# Swaps in an antibody Fv directed at an ACT domain-containing protein

The target was an ACT domain-containing protein from Candidatus Micrarchaeota.

Target sequence: MKELLVLAKDRIGLLADLSYALGQENVNIESISADTMGDKAVIHLVVSDEKKGKEILERRGFIVLSSDAMVVKVIDRPGELAKVARTLSDAKVNIKNVQLVTKERNIALYLFRVDNVKKASSLLKGYM

Starting Fv, numbered sequentially along each chain: VH: QVQLVQSGAEVKKPGASVKVSCKASGYIFDIHWIHWVRQAPGQGLEWIGKILPYSGYTHFNQKFEDRATLTVDRSTSTVYMELSSLRSEDTAVYYCAKAWENDLDYWGQGTTVTVSS VL: DIQMTQSPSSLSASVGDRVTITCRTSGNIHGFLAWYQQKPGKAPKLLIYNANSLEDAVPSRFSGSGSGTDYTLTISSLQPEDFATYYCQHYYDFPTTFGGGTKVEIK

Backbone model:
């Protein structure tokens, strides 16, 4: 999969700037979607050249996440993160790392690294 | 509260190297850029380069590319900037600063590096 | 590299004055510009990002404007604590560069 996962500060012109940066160096965007939470954006990209695309975006100051990463929205209350972790473990998805990205109001955004992103994403689609 | 605490002042001779540390706290270290900027006495600000602790990705001002090295120790939330082949014009205050992208929202206190014979 | 020409290089003004500092770029930077305040012996402090967005806890007397190659920092009513040097920074292309600075003296 040539998908890039980008974590950014949400702002006017974000997608346009990202598209422009890639286009200036002849990397074509084949698919793009963005989801926002507060002042943060999670951008999913499929590009014609993954390695080149990653370099361009990082050089421009974008945060490109590793291919085993996913972003999960969780209600910021006791036990809610444990429910997510249990869902993954029950389906035999190994969690390599979990990191809090931000909190806004009563929602927490977590960065998960897992051994099976496709399965994890399917299991957690209501959290994403 | 965000803090970037840098190592102390250094006095070096021409041709030597200097390594400045920047210890971060109060935010999620891995997912913020650390930039390095210097300021010669009575002069403006000059960008040296940046590192993302998450991936280890570095990008440098071409002026410094051959002499500057940025490294990270994620276990101590510390970034190191090393500048080699020092010259008198490298005398400056060296700052680390954090960013989501390139707007430098928190800065360290600065480290004075003096290069003299 | 994109050149940043900041003017004036210094100015003197009285408390209450409206102060305008300009930053002109050698190429279009599409609003990717920040303004910083630096007091003697201290690290710079971010005031404005993305040309016109005010950083948290920065007084509303500071504002940024401009587009393309011409950008402005305005202090609507100068206060005694605004004595400092001000820098613009572009982050559109490589390397990111800073203007030469504007020293504001209060008289």
């Amino acid at each position: 999969m040539k998908e890039l996962l980008v974590l950014a500060k949400d702002r006017i012109g974000l997608l346009a700037d990202l598209s422009y940066a890639l286009g200036q160096e002849n990397v074509n965007i084949e698919s793009i979607s963005a989801d926002t939470m507060g002042d943060k954006a999670v951008i999913h990209l499929v590009v014609s050249d993954e390695k080149k695309g990653k370099e361009i975006l990082e050089r421009r100051g974008f945060i490109v996440l590793s291919s085993d990463a996913m972003v999960v929205k969780v209600i910021d209350r006791p036990g809610e993160l444990a429910k997510v972790a249990r869902t993954l473990s029950d389906a035999k998805v190994n969690i390599k790392n979990v990191q809090l990205v931000t909190k806004e109001r009563n929602i927490a955004l977590y960065l998960f690294r897992v051994d099976n992103v496709k399965k994890a994403s399917s299991l957690l689609k209501g959290y994403m | 509260q965000v803090q970037l605490v840098q190592s102390g002042a250094e006095v070096k001779k021409p041709g030597a190297s200097v390594k400045v540390s920047c210890k971060a706290s109060g935010y999620i270290f891995d997912i913020h850029w650390i930039h390095w900027v210097r300021q010669a006495p009575g002069q403006g600000l000059e960008w040296i380069g940046k590192i993302l602790p998450y991936s280890g990705y570095t990008h440098f001002n071409q002026k410094f590319e051959d002499r500057a090295t940025l490294t990270v120790d994620r276990s101590t939330s510390t970034v190191y900037m090393e500048l080699s082949s020092l010259r008198s014009e490298d005398t400056a205050v060296y700052y680390c600063a954090k960013a989501w992208e390139n707007d430098l929202d928190y800065w360290g206190q600065g480290t004075t590096v003096t290069v003299s014979s | 590299d994109i050149q940043m020409t900041q003017s004036p290089s210094s100015l003197s003004a009285s408390v209450g004055d409206r102060v305008t500092i300009t930053c002109r770029t050698s190429g279009n930077i599409h609003g990717f510009l920040a303004w910083y305040q630096q007091k003697p012996g201290k690290a710079p402090k971010l005031l404005i990002y993305n040309a016109n967005s005010l950083e948290d806890a920065v007084p509303s007397r500071f504002s940024g404007s401009g587009s393309g190659t011409d950008y402005t920092l305005t202090i609507s009513s100068l206060q005694p604590e605004d004595f400092a040097t001000y820098y613009c920074q572009h982050y559109y292309d490589f390397p990111t560069t800073f203007g030469g600075g504007t020293k504001v003296e209060i008289k």

All structures and binding effects described here came from computation, not measurement.

## Light-chain D93->T

Per the predictions, light-chain D93->T appeared neutral for binding relative to the reference, meaning the best design so far, here the starting Fv. Neither aspartate nor threonine kept a steady contact with the target from this CDR-L3 position. Elsewhere, heavy-chain I28 lost its packing against target L100, at no evident cost. The swap was not kept.

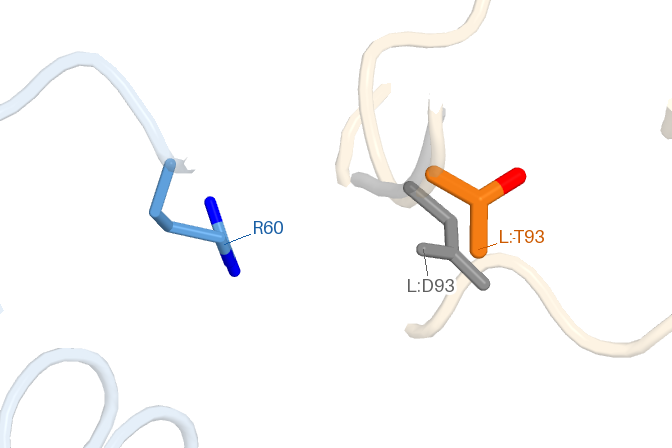
Light-chain D93->T beside target R60, with the old side chain gray, the new one orange and the target blue. Dashes in these pictures mark polar contacts in a single prediction; the discussion ignores those that don't recur across predictions.

## Heavy-chain Y54->S + light-chain G31->N

In terms of predicted binding, heavy-chain Y54->S + light-chain G31->N was a large step backward from the reference. The CDR-H2 tyrosine had rested against target L65, S66 and L111 and hydrogen-bonded to S66, whereas the CDR-L1 glycine had no lasting contact. The mutant could not be placed reliably on the target and was discarded. Loss of the ring was a plausible cause, although the swaps were not separated.

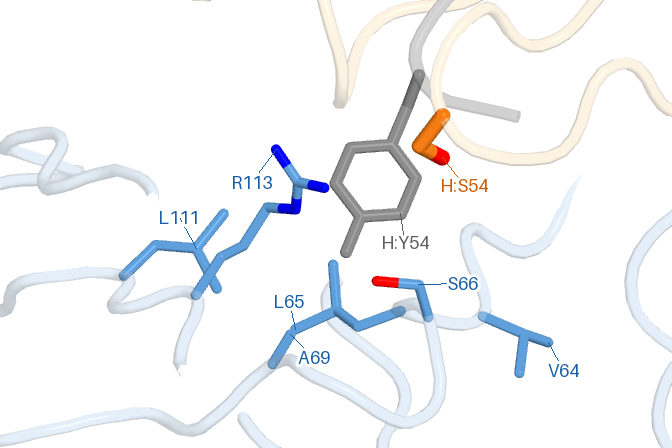
Heavy-chain Y54->S with target V64, L65, S66, A69, L111 and R113.

## Heavy-chain L52->Y + light-chain F94->L

In the mutant heavy-chain L52->Y + light-chain F94->L, predicted binding was greatly diminished. The CDR-H2 leucine had lain against target I63, and the CDR-L3 phenylalanine against target R59 and R60. No dependable complex emerged, and the reference stood. Tyrosine may have crowded the first site, or leucine may have lacked the flat face that suits arginine at the second.

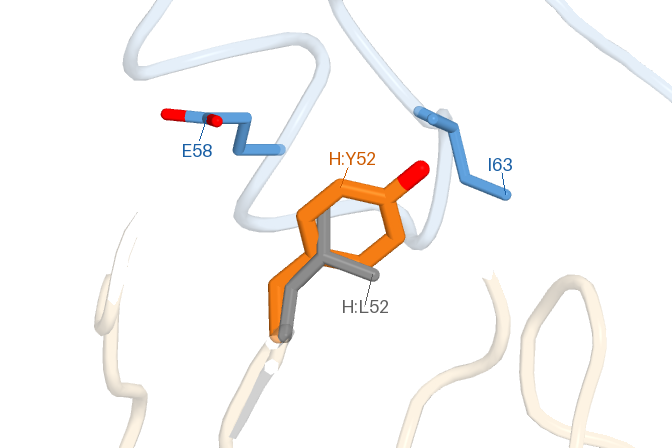
Heavy-chain L52->Y, laid onto the earlier design's pose, with target E58 and I63.

## Heavy-chain W33->P + heavy-chain N102->S

When heavy-chain W33->P + N102->S was tried, binding dropped steeply, per the model. The CDR-H1 tryptophan had covered target E58 and G61 and hydrogen-bonded to the G61 backbone, while the CDR-H3 asparagine had bonded to the backbone of target R60. Proline offers neither an aromatic surface nor a hydrogen-bond donor, and serine has less reach than asparagine, so either could have been responsible. The mutant's pose was uncertain, and neither swap was retained.

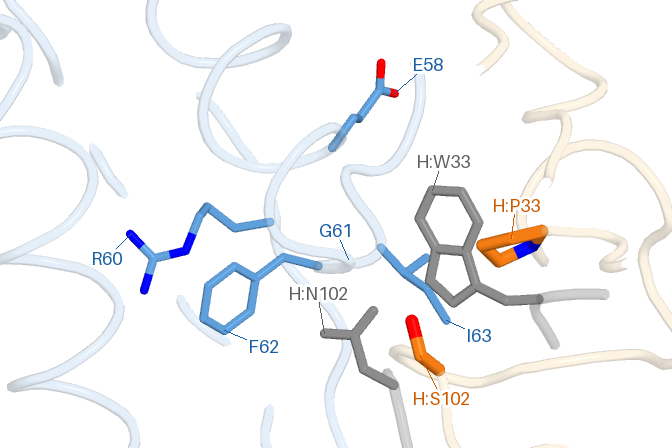
Heavy-chain W33->P + N102->S with target E58, R60, G61, F62 and I63.

## Heavy-chain S55->I

The modeling suggested that heavy-chain S55->I greatly loosened binding versus the reference, and it was dropped. This CDR-H2 serine had only grazed target E58, so its contacts did not explain the loss, and the mutant gave no trustworthy pose. A bulky, branched side chain may have fitted poorly in the loop or beside the target's carboxylate.

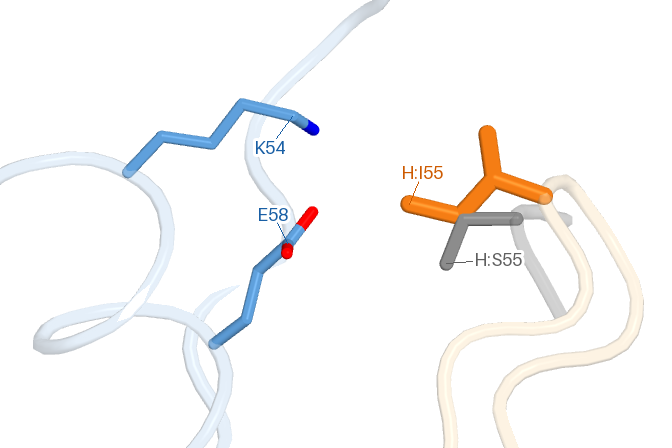
Heavy-chain S55->I with target K54 and E58.

## Heavy-chain W100->F

According to the computation, heavy-chain W100->F appeared to leave binding about the same. The CDR-H3 tryptophan had packed against target L7, K40 and I63. Phenylalanine kept those partners and added target A8 and K9, while heavy-chain E101 lost its packing on target G61. The smaller ring seemed an adequate substitute on this patch, but the reference was unchanged.

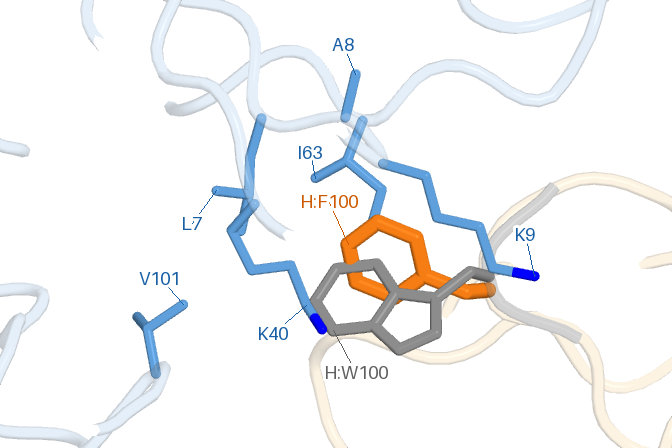
Heavy-chain W100->F with target L7, A8, K9, K40, I63 and V101.

## Heavy-chain S55->K

For predicted binding, heavy-chain S55->K was a major setback from the reference and was not kept. Lysine could in principle have paired with target E58, which the serine had brushed, but no well-defined complex formed. Since isoleucine had also fared badly, size seemed a likelier obstacle than charge alone.

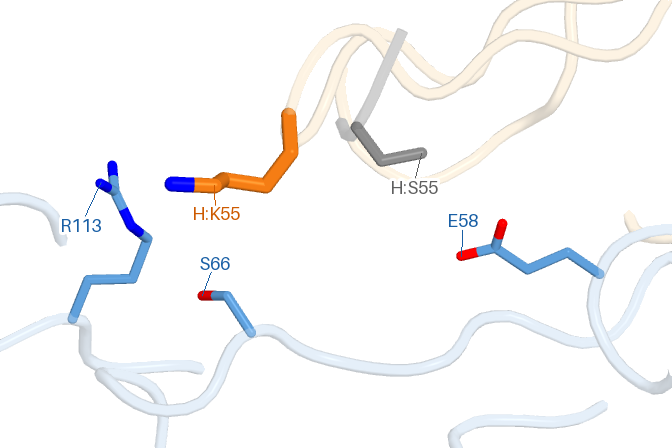
Heavy-chain S55->K with target E58, S66 and R113.

## Heavy-chain N102->D

In the mutant heavy-chain N102->D, computed binding was sharply reduced. Asparagine had hydrogen-bonded to the backbone of target R60. Aspartate has nearly the same shape, but it cannot donate a hydrogen bond to a carbonyl, and its charge is costly to bury. With no reliable pose, this explanation remained an inference. The asparagine stayed.

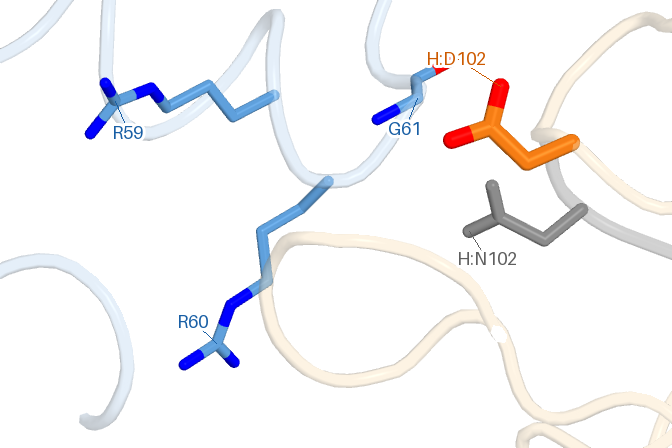
Heavy-chain N102->D with target R59, R60 and G61.

## Heavy-chain N102->I

Heavy-chain N102->I was tried next, and modeled binding fell far below that of the reference. The isoleucine side chain could not reproduce the bond to the target R60 backbone, and the mutant's placement was again unresolved. It was discarded. Taken with the aspartate result, this suggested that the site favored a neutral amide.

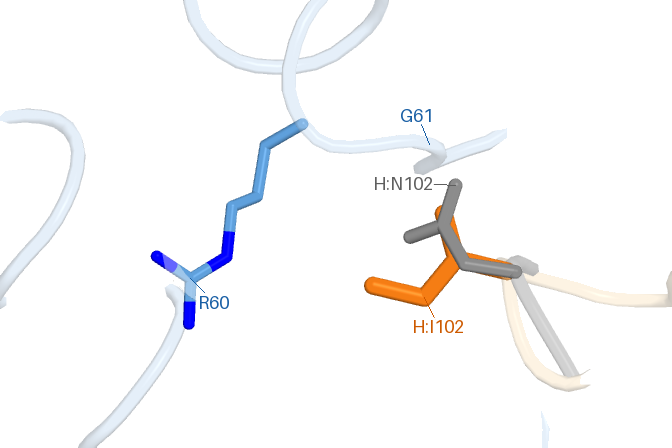
Heavy-chain N102->I with target R60 and G61.

## Light-chain F32->N

The modeled complex suggested that light-chain F32->N greatly tightened binding versus the reference. In CDR-L1, phenylalanine had leaned against D17 on a target helix, and asparagine hydrogen-bonded to it instead. A polar amide probably suited that carboxylate better than a nonpolar ring had. Light-chain D93 also gained a salt bridge with target R60, while light-chain Y92 lost its hydrogen bond to target Y20. This mutant became the reference.

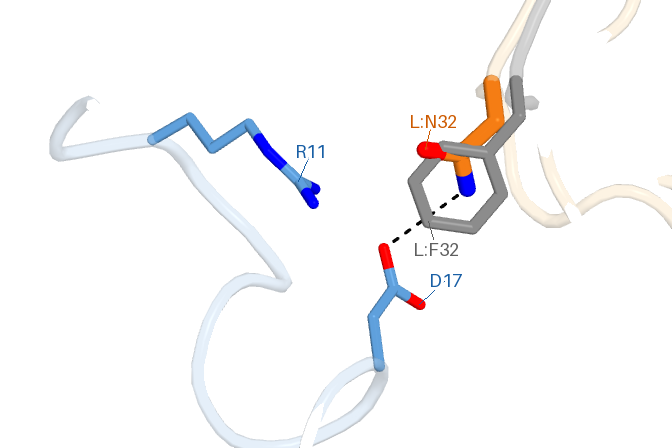
Light-chain F32->N with target R11 and D17.

## Heavy-chain Y57->F

Per the predictions, heavy-chain Y57->F appeared neutral and was not adopted. The CDR-H2 tyrosine had packed along target E55, E58 and R59 and hydrogen-bonded to E55 and the R59 backbone. Phenylalanine kept only the packing on target E58 and R59. The hydroxyl thus seemed dispensable, perhaps because water could satisfy its partners equally well.

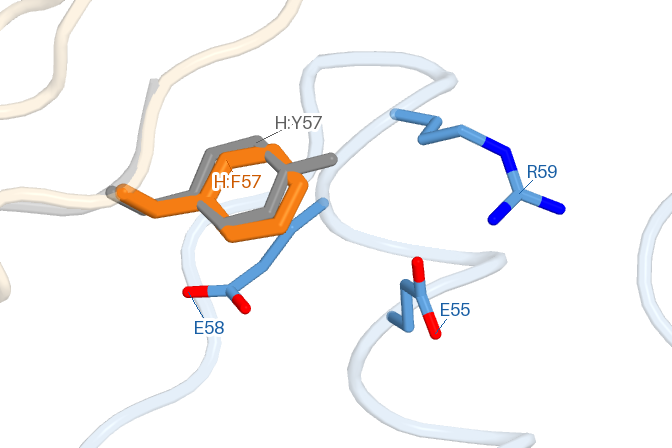
Heavy-chain Y57->F with target E55, E58 and R59.

## Heavy-chain I31->L + light-chain Y92->F

In terms of predicted binding, heavy-chain I31->L + light-chain Y92->F was an improvement over the reference. In CDR-H1, isoleucine had touched target V101, whereas leucine reached target L7 and L111. In CDR-L3, phenylalanine preserved the packing on target Y20 and the hydrogen bond from its own backbone to target R60. Leucine may have fitted the hydrophobic strands better, or removing an idle hydroxyl may have helped. Neither effect was isolated, and both swaps entered the new reference.

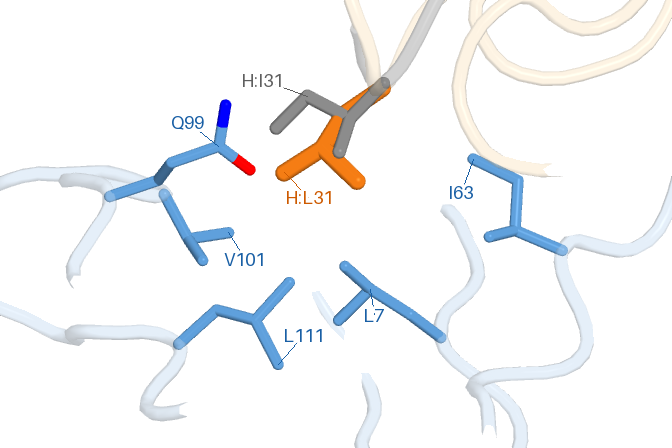
Heavy-chain I31->L with target L7, I63, Q99, V101 and L111.

## Heavy-chain I28->V + heavy-chain D103->Y

In the mutant heavy-chain I28->V + D103->Y, predicted binding was roughly preserved. The CDR-H1 isoleucine had packed on target V101, while the shorter valine only skimmed target Q99 and L100. In CDR-H3, the aspartate's salt bridge with target K9 gave way to a hydrogen bond from tyrosine, and heavy-chain E101 lost its packing on target G61. These changes were either minor or offset one another, and the reference stood.

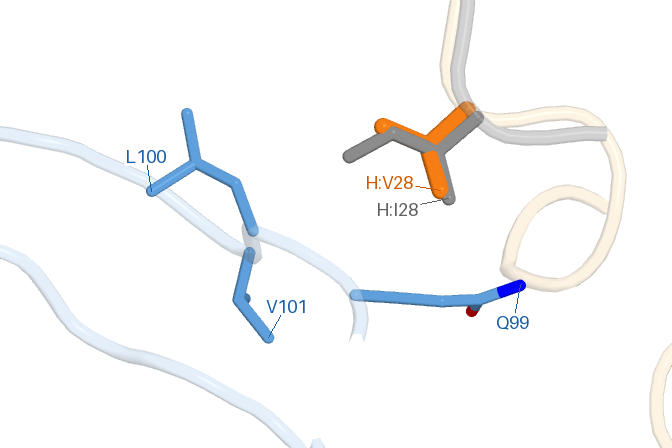
Heavy-chain I28->V with target Q99, L100 and V101.

## Heavy-chain S55->P + light-chain Y49->H

When heavy-chain S55->P + light-chain Y49->H was tried, binding dropped sharply, per the model. The serine had lightly touched target E58, and the framework tyrosine target K9, but neither replacement held a steady contact.

Heavy-chain Y54 lost its packing on target L65 and its bond to the target S66 backbone, engaging target D68 and R113 instead. Heavy-chain I28 left target V101, and heavy-chain K50 gained packing on target R59. Proline may have distorted CDR-H2 and shifted the neighboring tyrosine, though the histidine could have contributed. The pair was rejected.

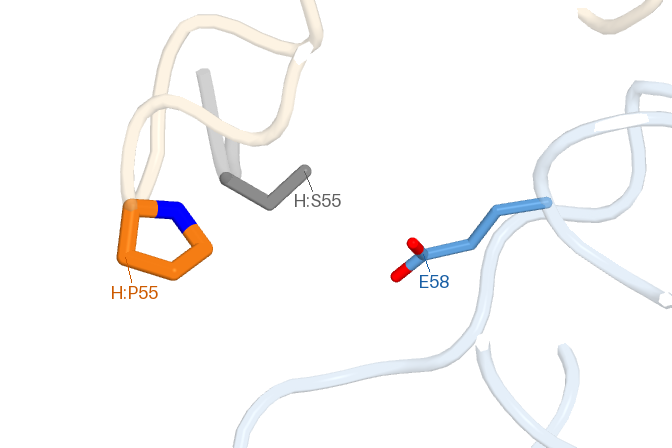
Heavy-chain S55->P with target E58.

## Heavy-chain I28->T + heavy-chain W100->F

The modeled complex suggested that heavy-chain I28->T + W100->F tightened binding versus the reference. Threonine exchanged the isoleucine's contact with target V101 for packing on target Q99 and a hydrogen bond to the target L100 backbone. Phenylalanine kept target L7, K40 and I63, lost V101 and gained A8. Heavy-chain E101 newly bonded to the target K9 backbone and packed on target F62, and light-chain N32 bonded to target R11.

The phenylalanine swap alone had been neutral in an earlier background, so the gain may have come from threonine or from the combination in this setting. Both swaps were carried into the new reference.

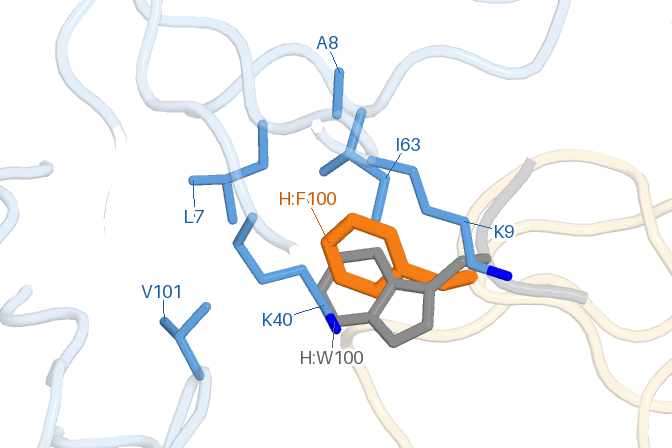
Heavy-chain W100->F with target L7, A8, K9, K40, I63 and V101.

## Heavy-chain Y54->F

According to the computation, heavy-chain Y54->F appeared to compromise binding. The ring still lay against target L65, S66 and L111 and also reached target R113, while heavy-chain F100 gained packing on target K9. However, hydrogen bonding to the side chain and backbone of target S66 disappeared. The added packing apparently did not make up for the missing hydroxyl, and tyrosine was retained.

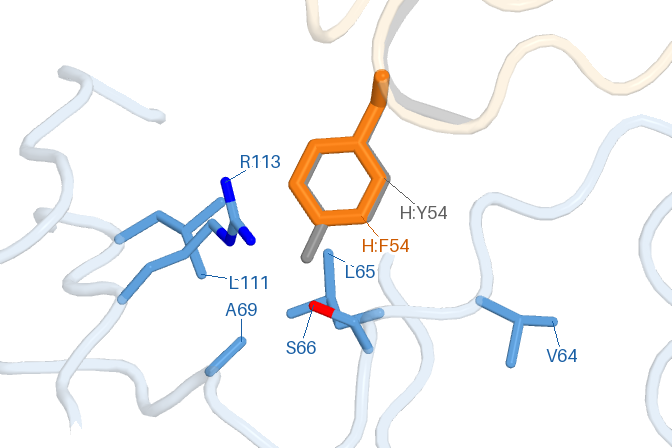
Heavy-chain Y54->F with target V64, L65, S66, A69, L111 and R113.

## The resulting design and what the target favored

The best design carried heavy-chain I28->T + I31->L + W100->F and light-chain F32->N + Y92->F. Its predicted binding was far better than that of the starting Fv, and its interface was modeled with confidence.

Final sequence: VH: QVQLVQSGAEVKKPGASVKVSCKASGYTFDLHWIHWVRQAPGQGLEWIGKILPYSGYTHFNQKFEDRATLTVDRSTSTVYMELSSLRSEDTAVYYCAKAFENDLDYWGQGTTVTVSS VL: DIQMTQSPSSLSASVGDRVTITCRTSGNIHGNLAWYQQKPGKAPKLLIYNANSLEDAVPSRFSGSGSGTDYTLTISSLQPEDFATYYCQHYFDFPTTFGGGTKVEIK

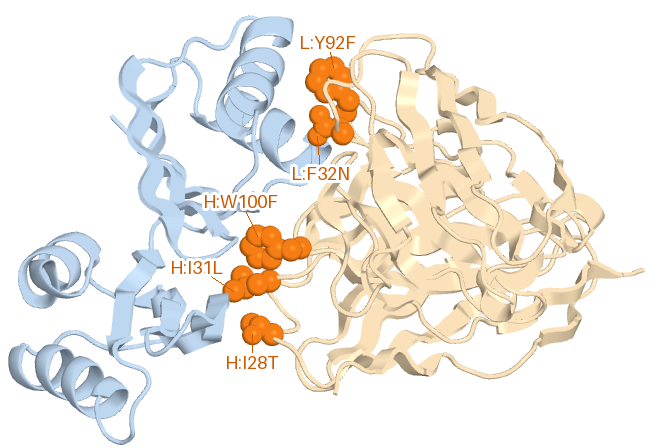
The whole final complex, with the target pale blue, the binder pale orange and the side chains that differ from the start as orange spheres.

The predictions favored nonpolar side chains over the patch formed by target L7, I63, V101 and L111. Heavy-chain L31 and L52 served there, along with an aromatic ring at heavy-chain position 100. Heavy-chain W33 and Y57 and light-chain F94 spread rings over the stretch from target E58 to G61, and light-chain F92 met target D17 and Y20. Heavy-chain W33 and L52 and light-chain F94 were changed only in paired swaps, so their individual importance stayed uncertain. Heavy-chain position 54 did best with tyrosine, which bonded to target S66, whereas a plain ring sufficed at heavy-chain position 57.

Around this packing, the predictions favored compact polar groups. The clearest gain came from light-chain N32, which finally bonded to target R11 and D17. Heavy-chain N102 and T28 bonded to the target backbone at R60 and L100, respectively. The acidic heavy-chain E101, heavy-chain D103 and light-chain D93 paired with target R11, K9 and R60 in turn, although none of these salt bridges was shown to be essential.

The predictions argued against a nonpolar ring at light-chain position 32, against removing the hydroxyl of heavy-chain Y54, and against replacing the amide of heavy-chain N102. They also favored keeping the small heavy-chain S55, which hydrogen-bonded to target E58 in the final complex. Its contact had looked marginal at first, yet every mutant that replaced it was predicted to bind far worse.